# Designing a minibinder against phosphoglucomutase 2

The target, phosphoglucomutase 2 from a bony vertebrate (possibly a single domain of it): MCCTSVLDKDGVSAAAIAGEMVSFLATKNKSLSQKLSAIYEEYGYHISKNSYFICHDQKVIHSLFERLRNFSGKPDSYPTECGRFCISAVRDLTTGYDSNQPDNKAVLPTSRSSQMITFTFSNGCVATMRTSGTEPKIKYYTELCAAPGNSDVTHLKKELDDLVEAIIENFFEPTKNKLQPKPE

The starting design, a three-helix minibinder of 68 residues: QFRFFEFLLSDGGDIKFQTRILRNMLKVLEYLPKVLKNPNPSPQDYRRLRDALDDLWDALSRYFRQQQ

Structure prediction before any mutation:
């Protein structure tokens, strides 16, 4: 692979594997755009907001996620809301808990050595908080899908932006935990 | 790679996975020229491309690991 001059060192392994994929994708850009548009027409618009905080202190990372597992001082309890947003389901692939399963046991692979909690909100948003395997990052992935025919993207974006701010304030607590924001 | 691209564009696939991967691939294609075709890419241009590639790789890795 010869693309290291294009990417910083944090993305080197992803770039090495994606090099052939990027060449192929360049030939297929129109097909990809057309498929995504077709999905949006049939299944609704899908928006996402992904970012991370930098944290070098593994004890802080551990306590951040343990707080989410014992929320508001209640043992073995996940949050039921985040700001004004109600949580309808929780899947914790670190501990193997899944509120959508009859026995609360996740069917997806779990790992005690990495952090991964997914919250499903009543408004249809899905938010995942996880650790990076090779970097001192606490990542979050959020997404919201509109009902088919709903073209109010501005409202959807505001709803997602508000959810992300609530997650930052209530779950990450970056000032309390001395988390560094993603570089600009 | 050819067979994965066919799965990605298929009508019977996992819509949430297809949407997530398509979105990430299109972000890579949006940011890539800003780095490769620009004689002076900004640090922000590099970070956006790196983050898009990371997000794509993370989504692909999670999906394929979960199929095992």
């Amino acid at each position: 692979m010869c693309c290291t001059s294009v990417l910083d060192k944090d993305g080197v392994s992803a770039a090495a594997i994606a090099g052939e994929m990027v060449s192929f994708l360049a030939t297929k850009n129109k097909s990809l755009s057309q498929k995504l548009s077709a999905i949006y027409e049939e299944y609704g618009y899908h928006i996402s907001k992904n970012s991370y905080f930098i944290c070098h202190d593994q004890k802080v990372i551990h306590s951040l996620f343990e707080r989410l597992r014992n929320f508001s001082g209640k043992p073995d309890s996940y949050p039921t809301e985040c700001g004004r947003f109600c949580i309808s389901a929780v899947r914790d692939l670190t501990t193997g808990y899944d509120s959508n399963q009859p026995d609360n046991k996740a069917v997806l692979p779990t790992s005690r050595s990495s952090q991964m909690i997914t919250f499903t909100f009543s408004n249809g948003c899905v938010a995942t908080m996880r650790t990076s395997g090779t970097e001192p990052k606490i990542k979050y992935y959020t997404e919201l899908c509109a009902a088919p025919g709903n073209s109010d993207v501005t409202h959807l974006k505001k709803e997602l932006d508000d959810l992300v701010e609530a997650i930052i304030e209530n779950f990450f607590e970056p000032t309390k935990n001395k988390l560094q924001p993603k570089p600009e | 790679q050819f067979r994965f691209f066919e799965f990605l564009l298929s009508d019977g696939g996992d819509i949430k996975f297809q949407t997530r991967i398509l979105r990430n691939m299109l972000k890579v294609l949006e940011y890539l020229p800003k780095v490769l075709k620009n004689p002076n890419p900004s640090p922000q241009d590099y970070r956006r491309l790196r983050d898009a590639l990371d997000d794509l790789w993370d989504a692909l890795s999670r999906y394929f690991r979960q199929q095992q």

The site combined a largely hydrophobic helical surface, including target Leu25, Leu32 and Leu36, with more polar strands carrying His46, Arg130 and Glu143. The binder's first two helices lay against the helical surface, while its second and third reached the strands. All structures and binding outcomes here were computed, not measured. Each trial mutated the best design so far, called the working design.

Trial 1. Leu22→Lys and Leu49→Glu put charges in place of two binder leucines. Leu22, in helix 2, had rested against target Leu32, Lys35 and Leu36, while Leu49, in helix 3, had no stable target contact. According to the prediction, the variant bound worse than the starting design and was dropped. It could not be placed reliably on the target. Burying a charge among leucines is a plausible cost, though Glu49 could also have disturbed the binder's fold.

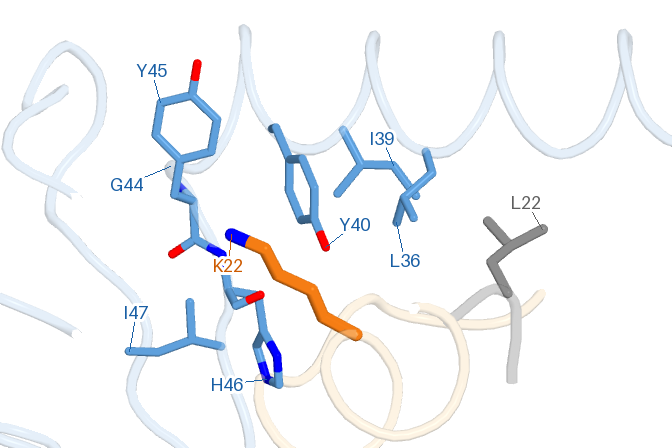
Leu22→Lys overlaid on the earlier pose, with the old side chain gray, the new one orange, and target residues including Leu36, Ile39 and Tyr40 blue. Dashes in these pictures mark polar contacts in a single prediction; some don't hold up in repeat predictions, and the text doesn't count them.

Trial 2. Lys16→Arg changed a helix 2 residue with no lasting target partner, and Leu56→Met a helix 3 residue that grazed target Met21. The model suggested that affinity stayed about where it was, so neither was kept. Arg16 formed a salt bridge with target Glu143, and Met56 still only brushed Met21. The new ion pair brought no evident net benefit.

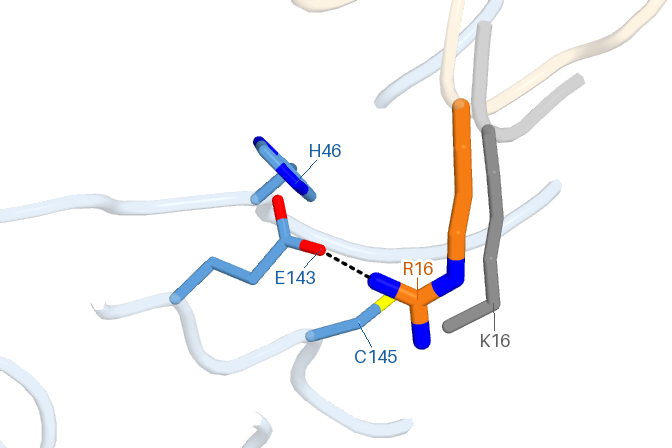
Lys16→Arg beside target His46, Glu143 and Cys145.

Trial 3. Ile15→Leu, Lys27→Thr and Arg50→His came together. In helix 2, Ile15 had leaned on target Tyr43 and Lys27 had no regular partner; in helix 3, Arg50 had just reached target Tyr52. The predicted verdict was an impaired binder, and the mutations were discarded. With no trustworthy pose, the contacts could not show which was responsible.

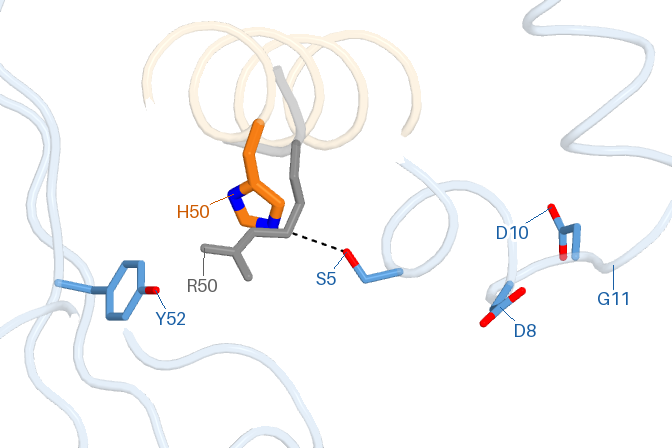
Arg50→His with target Asp8, Asp10 and Tyr52.

Trial 4. Arg23→Ser shortened a helix 2 side chain that hydrogen-bonded to target His46 and Ser48, while Tyr46→Gln replaced a helix 3 residue not then engaging the target. In the model, the binder appeared no better or worse, and the working design stood. Ser23 lost those bonds and only skimmed target Leu36, and Gln46 found no partner. The arginine's bonds seemed dispensable, perhaps because they barely repaid the cost of shedding water.

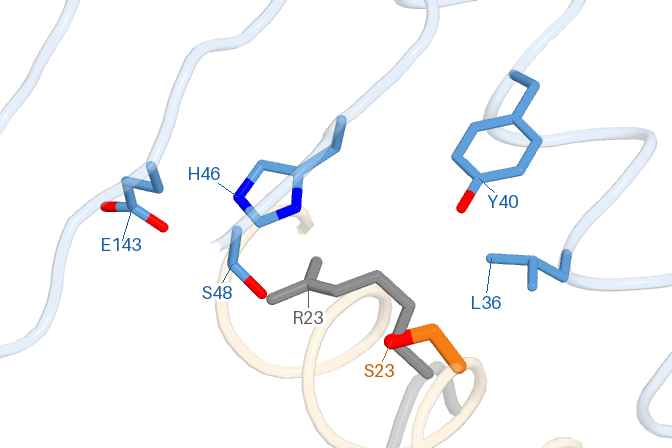
Arg23→Ser near target Leu36, His46 and Ser48.

Trial 5. Leu8→Glu in helix 1 accompanied Asp51→Glu and Asp55→Asn in helix 3. Leu8 had lightly touched target Leu32 and Lys35, Asp51 had paired with target Lys182, and Asp55 had grazed target Asn50 and Tyr141. Predicted affinity fell, and none was retained. No dependable pose emerged, so a charge near the hydrophobic patch and altered salt-bridge geometry remained only possible causes.

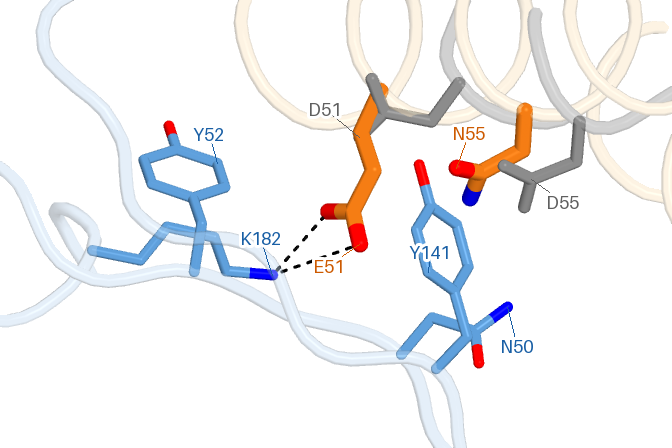
Asp51→Glu and Asp55→Asn with target Asn50, Tyr52, Tyr141 and Lys182.

Trial 6. Lys16→Arg returned, now with Arg23→Lys. Binder Lys16 still lacked a partner, and Arg23 still bonded to target His46 and Ser48. The computed outcome was positive for binding, and both mutations entered the working design. Arg16 paired with target Glu143 and lay against Cys145. Lys23 preserved the old hydrogen bonds, added one to the target's His46 backbone, and packed against Leu36. Since Arg16 had brought no gain in trial 2, the slimmer lysine may have mattered, but neither mutation was tested alone.

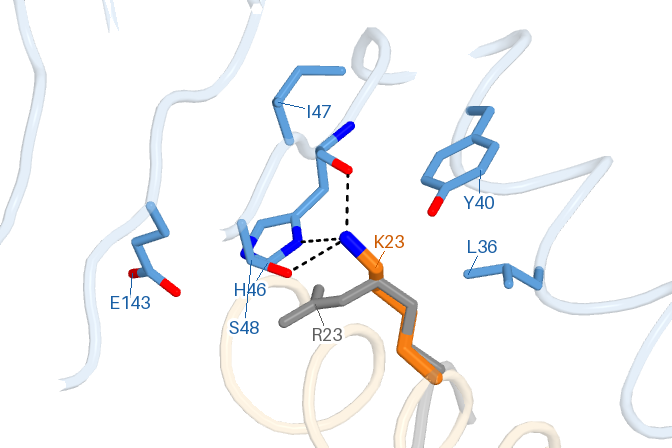
Arg23→Lys among target Leu36, His46 and Ser48.

Trial 7. Arg62→Asp reversed a helix 3 charge that had sat close to the similarly positive target Arg91. The variant was predicted to bind better and became the working design. Asp62 formed a salt bridge with target Arg130. Elsewhere, binder Asp54 gained one with target Lys139, while binder Arg20 lost its link to target Glu143 and came near Arg130. This lone mutation earned the credit, probably by turning repulsion into attraction at a basic patch.

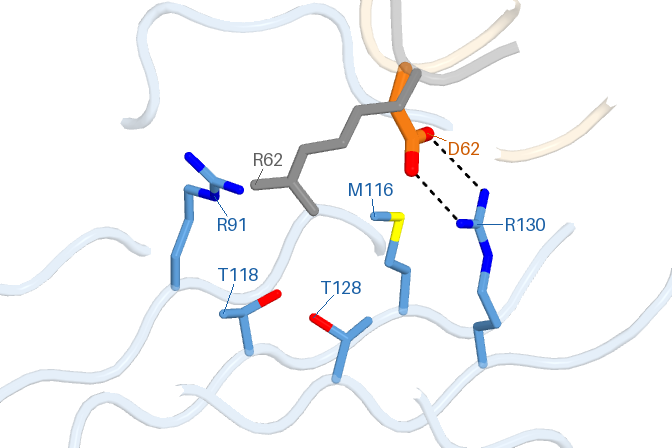
Arg62→Asp with target Arg91, Met116 and Arg130.

Trial 8. Arg16→Asn, Asp51→Thr and Arg65→Asn each removed a charge. Arg16 had paired with target Glu143, and Asp51 with target Tyr52 and Lys182. Arg65, late in helix 3, had lain against target Leu93 and Pro109, near Arg130. The model put affinity lower than before, and the set was dropped. Both asparagines made only glancing contact, and Thr51 made none that lasted. The binder also shifted, bringing its Phe5 onto target Ile17 and Glu20 and breaking its first loop's bonds to target Lys35. The lost salt bridges may have contributed to the decline.

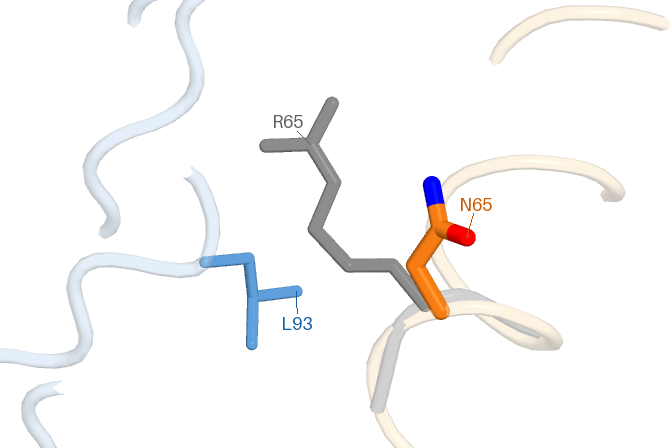
Arg65→Asn near target Leu93, with the old binder overlaid on the new pose.

Trial 9. Leu29→Val trimmed a helix 2 residue resting on target Leu25 and Asn29, and Asn40→Glu changed a loop residue with no steady partner. The computed verdict was an improved binder, and both were carried forward. Val29 met target Leu32, while Glu40 stayed unengaged. The pose moved, placing binder Phe2 on target Thr27 and binder Phe5 on target Ile17 and Glu20. The smaller valine may have allowed closer seating, but it was not isolated, and those same helix 1 contacts had accompanied a loss in trial 8.

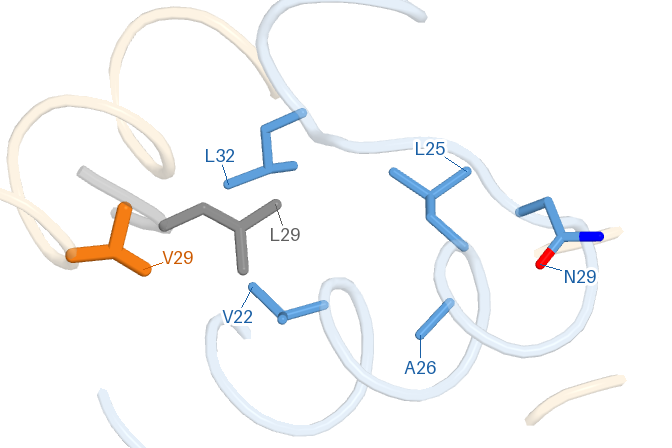
Leu29→Val beside target Leu25, Asn29 and Leu32.

Trial 10. Tyr46→Phe, Arg50→Glu and Leu53→Phe all fell in helix 3. In the new pose, Tyr46 had hydrogen-bonded to the target's Met1 backbone and packed along its N-terminus. Arg50 had paired with target Glu135, and Leu53 had covered target Gly11, Ala14 and Ala15. The modelled binder appeared worse and was set aside. Phe46 lost contact, Glu50 faced the like-charged Glu135, and Phe53 landed on target Val22 as the pose changed. Repulsion, the missing hydroxyl and an oversized ring were all plausible causes.

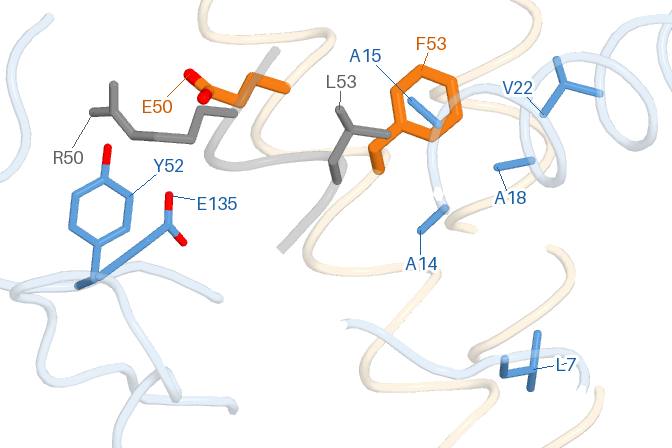
Leu53→Phe and Arg50→Glu with target Ala14, Ala15, Val22 and Glu135.

Trial 11. Leu22→Met and Leu36→Trp altered helix 2, where Leu22 now touched target Met21 and binder Leu36 had no persistent target contact. The prediction was a loss of affinity, so both leucines stayed. Met22 lay against target Leu32 and Lys35, Trp36 found no partner, and binder Leu9 and Met25 lost their hold on target Met21 and Ile17, respectively. Either mutation might have unsettled the hydrophobic packing, the bulky tryptophan indirectly.

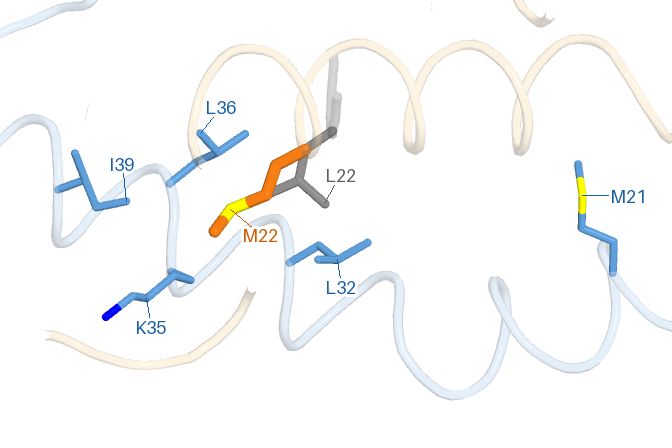
Leu22→Met among target Met21, Leu32 and Lys35.

Trial 12. Tyr46→Asp and Leu53→Gln revisited the binder residues lying on the target's N-terminus and on its Gly11, Ala14 and Ala15. The computed outcome was roughly flat, and neither was adopted. Asp46 lost the tyrosine's contacts, while Gln53 still covered Gly11 and Ala14. Helix 3 gave up salt bridges to target Glu135 and Lys137, but binder Val28 gained packing on target Ala15 and Ala18, perhaps in compensation. This tolerance made the missing hydroxyl a less likely explanation for trial 10.

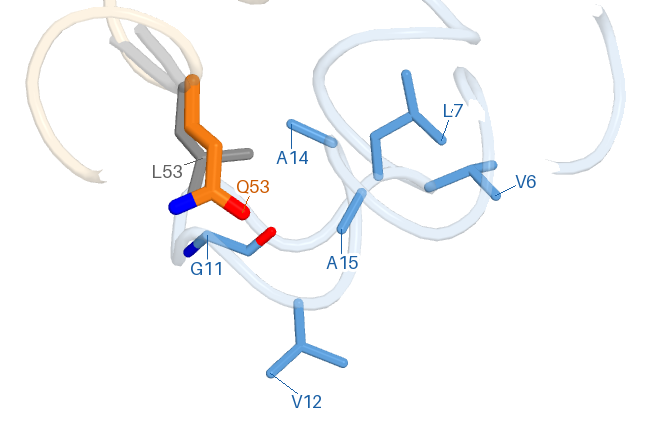
Leu53→Gln with target Gly11, Ala14 and Ala15.

Trial 13. Ile15→Pro, Thr19→Val and Met25→Ala ran along helix 2. Ile15 had touched target Ile39 and Tyr43; Thr19, target Leu36, Tyr40 and His46; and Met25, target Ile17, Ala18, Met21 and Leu32. According to the prediction, the variant bound better, and all three joined the working design. Pro15 kept the Tyr43 contact, Ala25 kept Leu32, and Val19 added Ile39 to the threonine's partners. Valine swaps a hydroxyl for a methyl, which probably suited this largely nonpolar pocket, and proline is often tolerated at the start of a helix. Their separate contributions remained unknown.

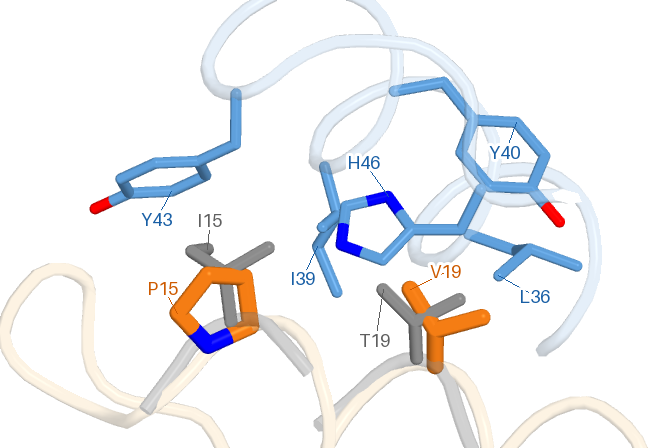
Thr19→Val and Ile15→Pro with target Leu36, Ile39, Tyr40, Tyr43 and His46.

Trial 14. Gln44→Lys changed a residue early in helix 3 that lay against target Glu184 and hydrogen-bonded to its backbone. The model left affinity about where it was, and glutamine stayed. Lys44 only brushed Glu184 and formed no salt bridge. This contact at the end of the target chain probably contributed little.

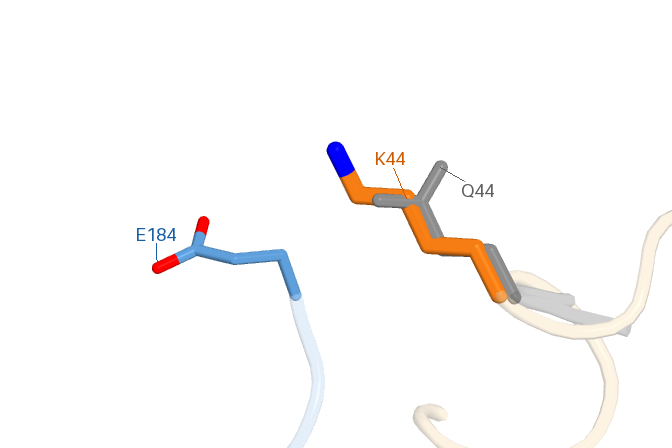
Gln44→Lys beside target Glu184.

Trial 15. Pro15→Val replaced the binder proline resting on target Tyr43. The predicted verdict was an equivalent binder, so proline remained. Val15 touched the same tyrosine, although binder Gln18 lost contact with target Ile39. Proline's rigid ring therefore seemed unnecessary for the gain in trial 13.

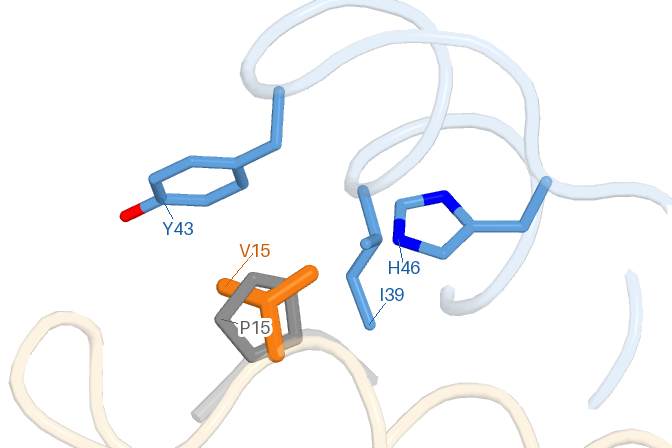
Pro15→Val near target Ile39, Tyr43 and His46.

The best design overall came from trial 13 and carried Ile15→Pro, Lys16→Arg, Thr19→Val, Arg23→Lys, Met25→Ala, Leu29→Val, Asn40→Glu and Arg62→Asp. It was predicted to bind far better than the starting design, with a confidently modelled interface.

Its sequence: QFRFFEFLLSDGGDPRFQVRILKNALKVVEYLPKVLKNPEPSPQDYRRLRDALDDLWDALSDYFRQQQ

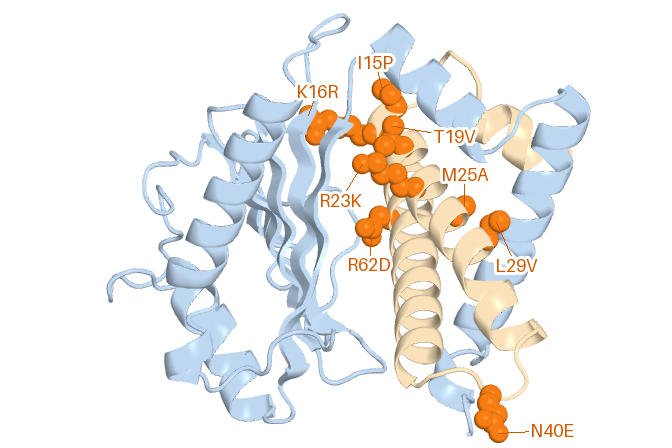
The final complex, with the target pale blue, the binder pale orange, and side chains that differ from the start shown as orange spheres.

Against this target's helices, the predictions favored a hydrophobic binder face. Binder Phe2, Phe5 and Leu9 covered the helix around target Phe24, while Val19 and Leu22 met the one around target Leu36. Proline or valine served at binder position 15, against target Tyr43. Leucine or glutamine appeared acceptable at binder position 53, over target Gly11 and Ala14.

Around the strands and loops, the predictions favored matched charges. The clearest case was aspartate at binder position 62, facing target Arg130. Binder Asp51, Asp54 and Asp58 met the target's Lys137, Lys139 and Lys182 cluster, binder Arg16 and Arg50 paired with target Glu143 and Glu135, and binder Lys23 bonded to target Ser48.

The changes to avoid were less certain, because each came with other mutations. The predictions went against variants that put charges at binder positions 8, 22 or 49, combined an acid at 50 with a large ring at 53, paired methionine at 22 with tryptophan at 36, or stripped the charges from 16, 51 and 65 together.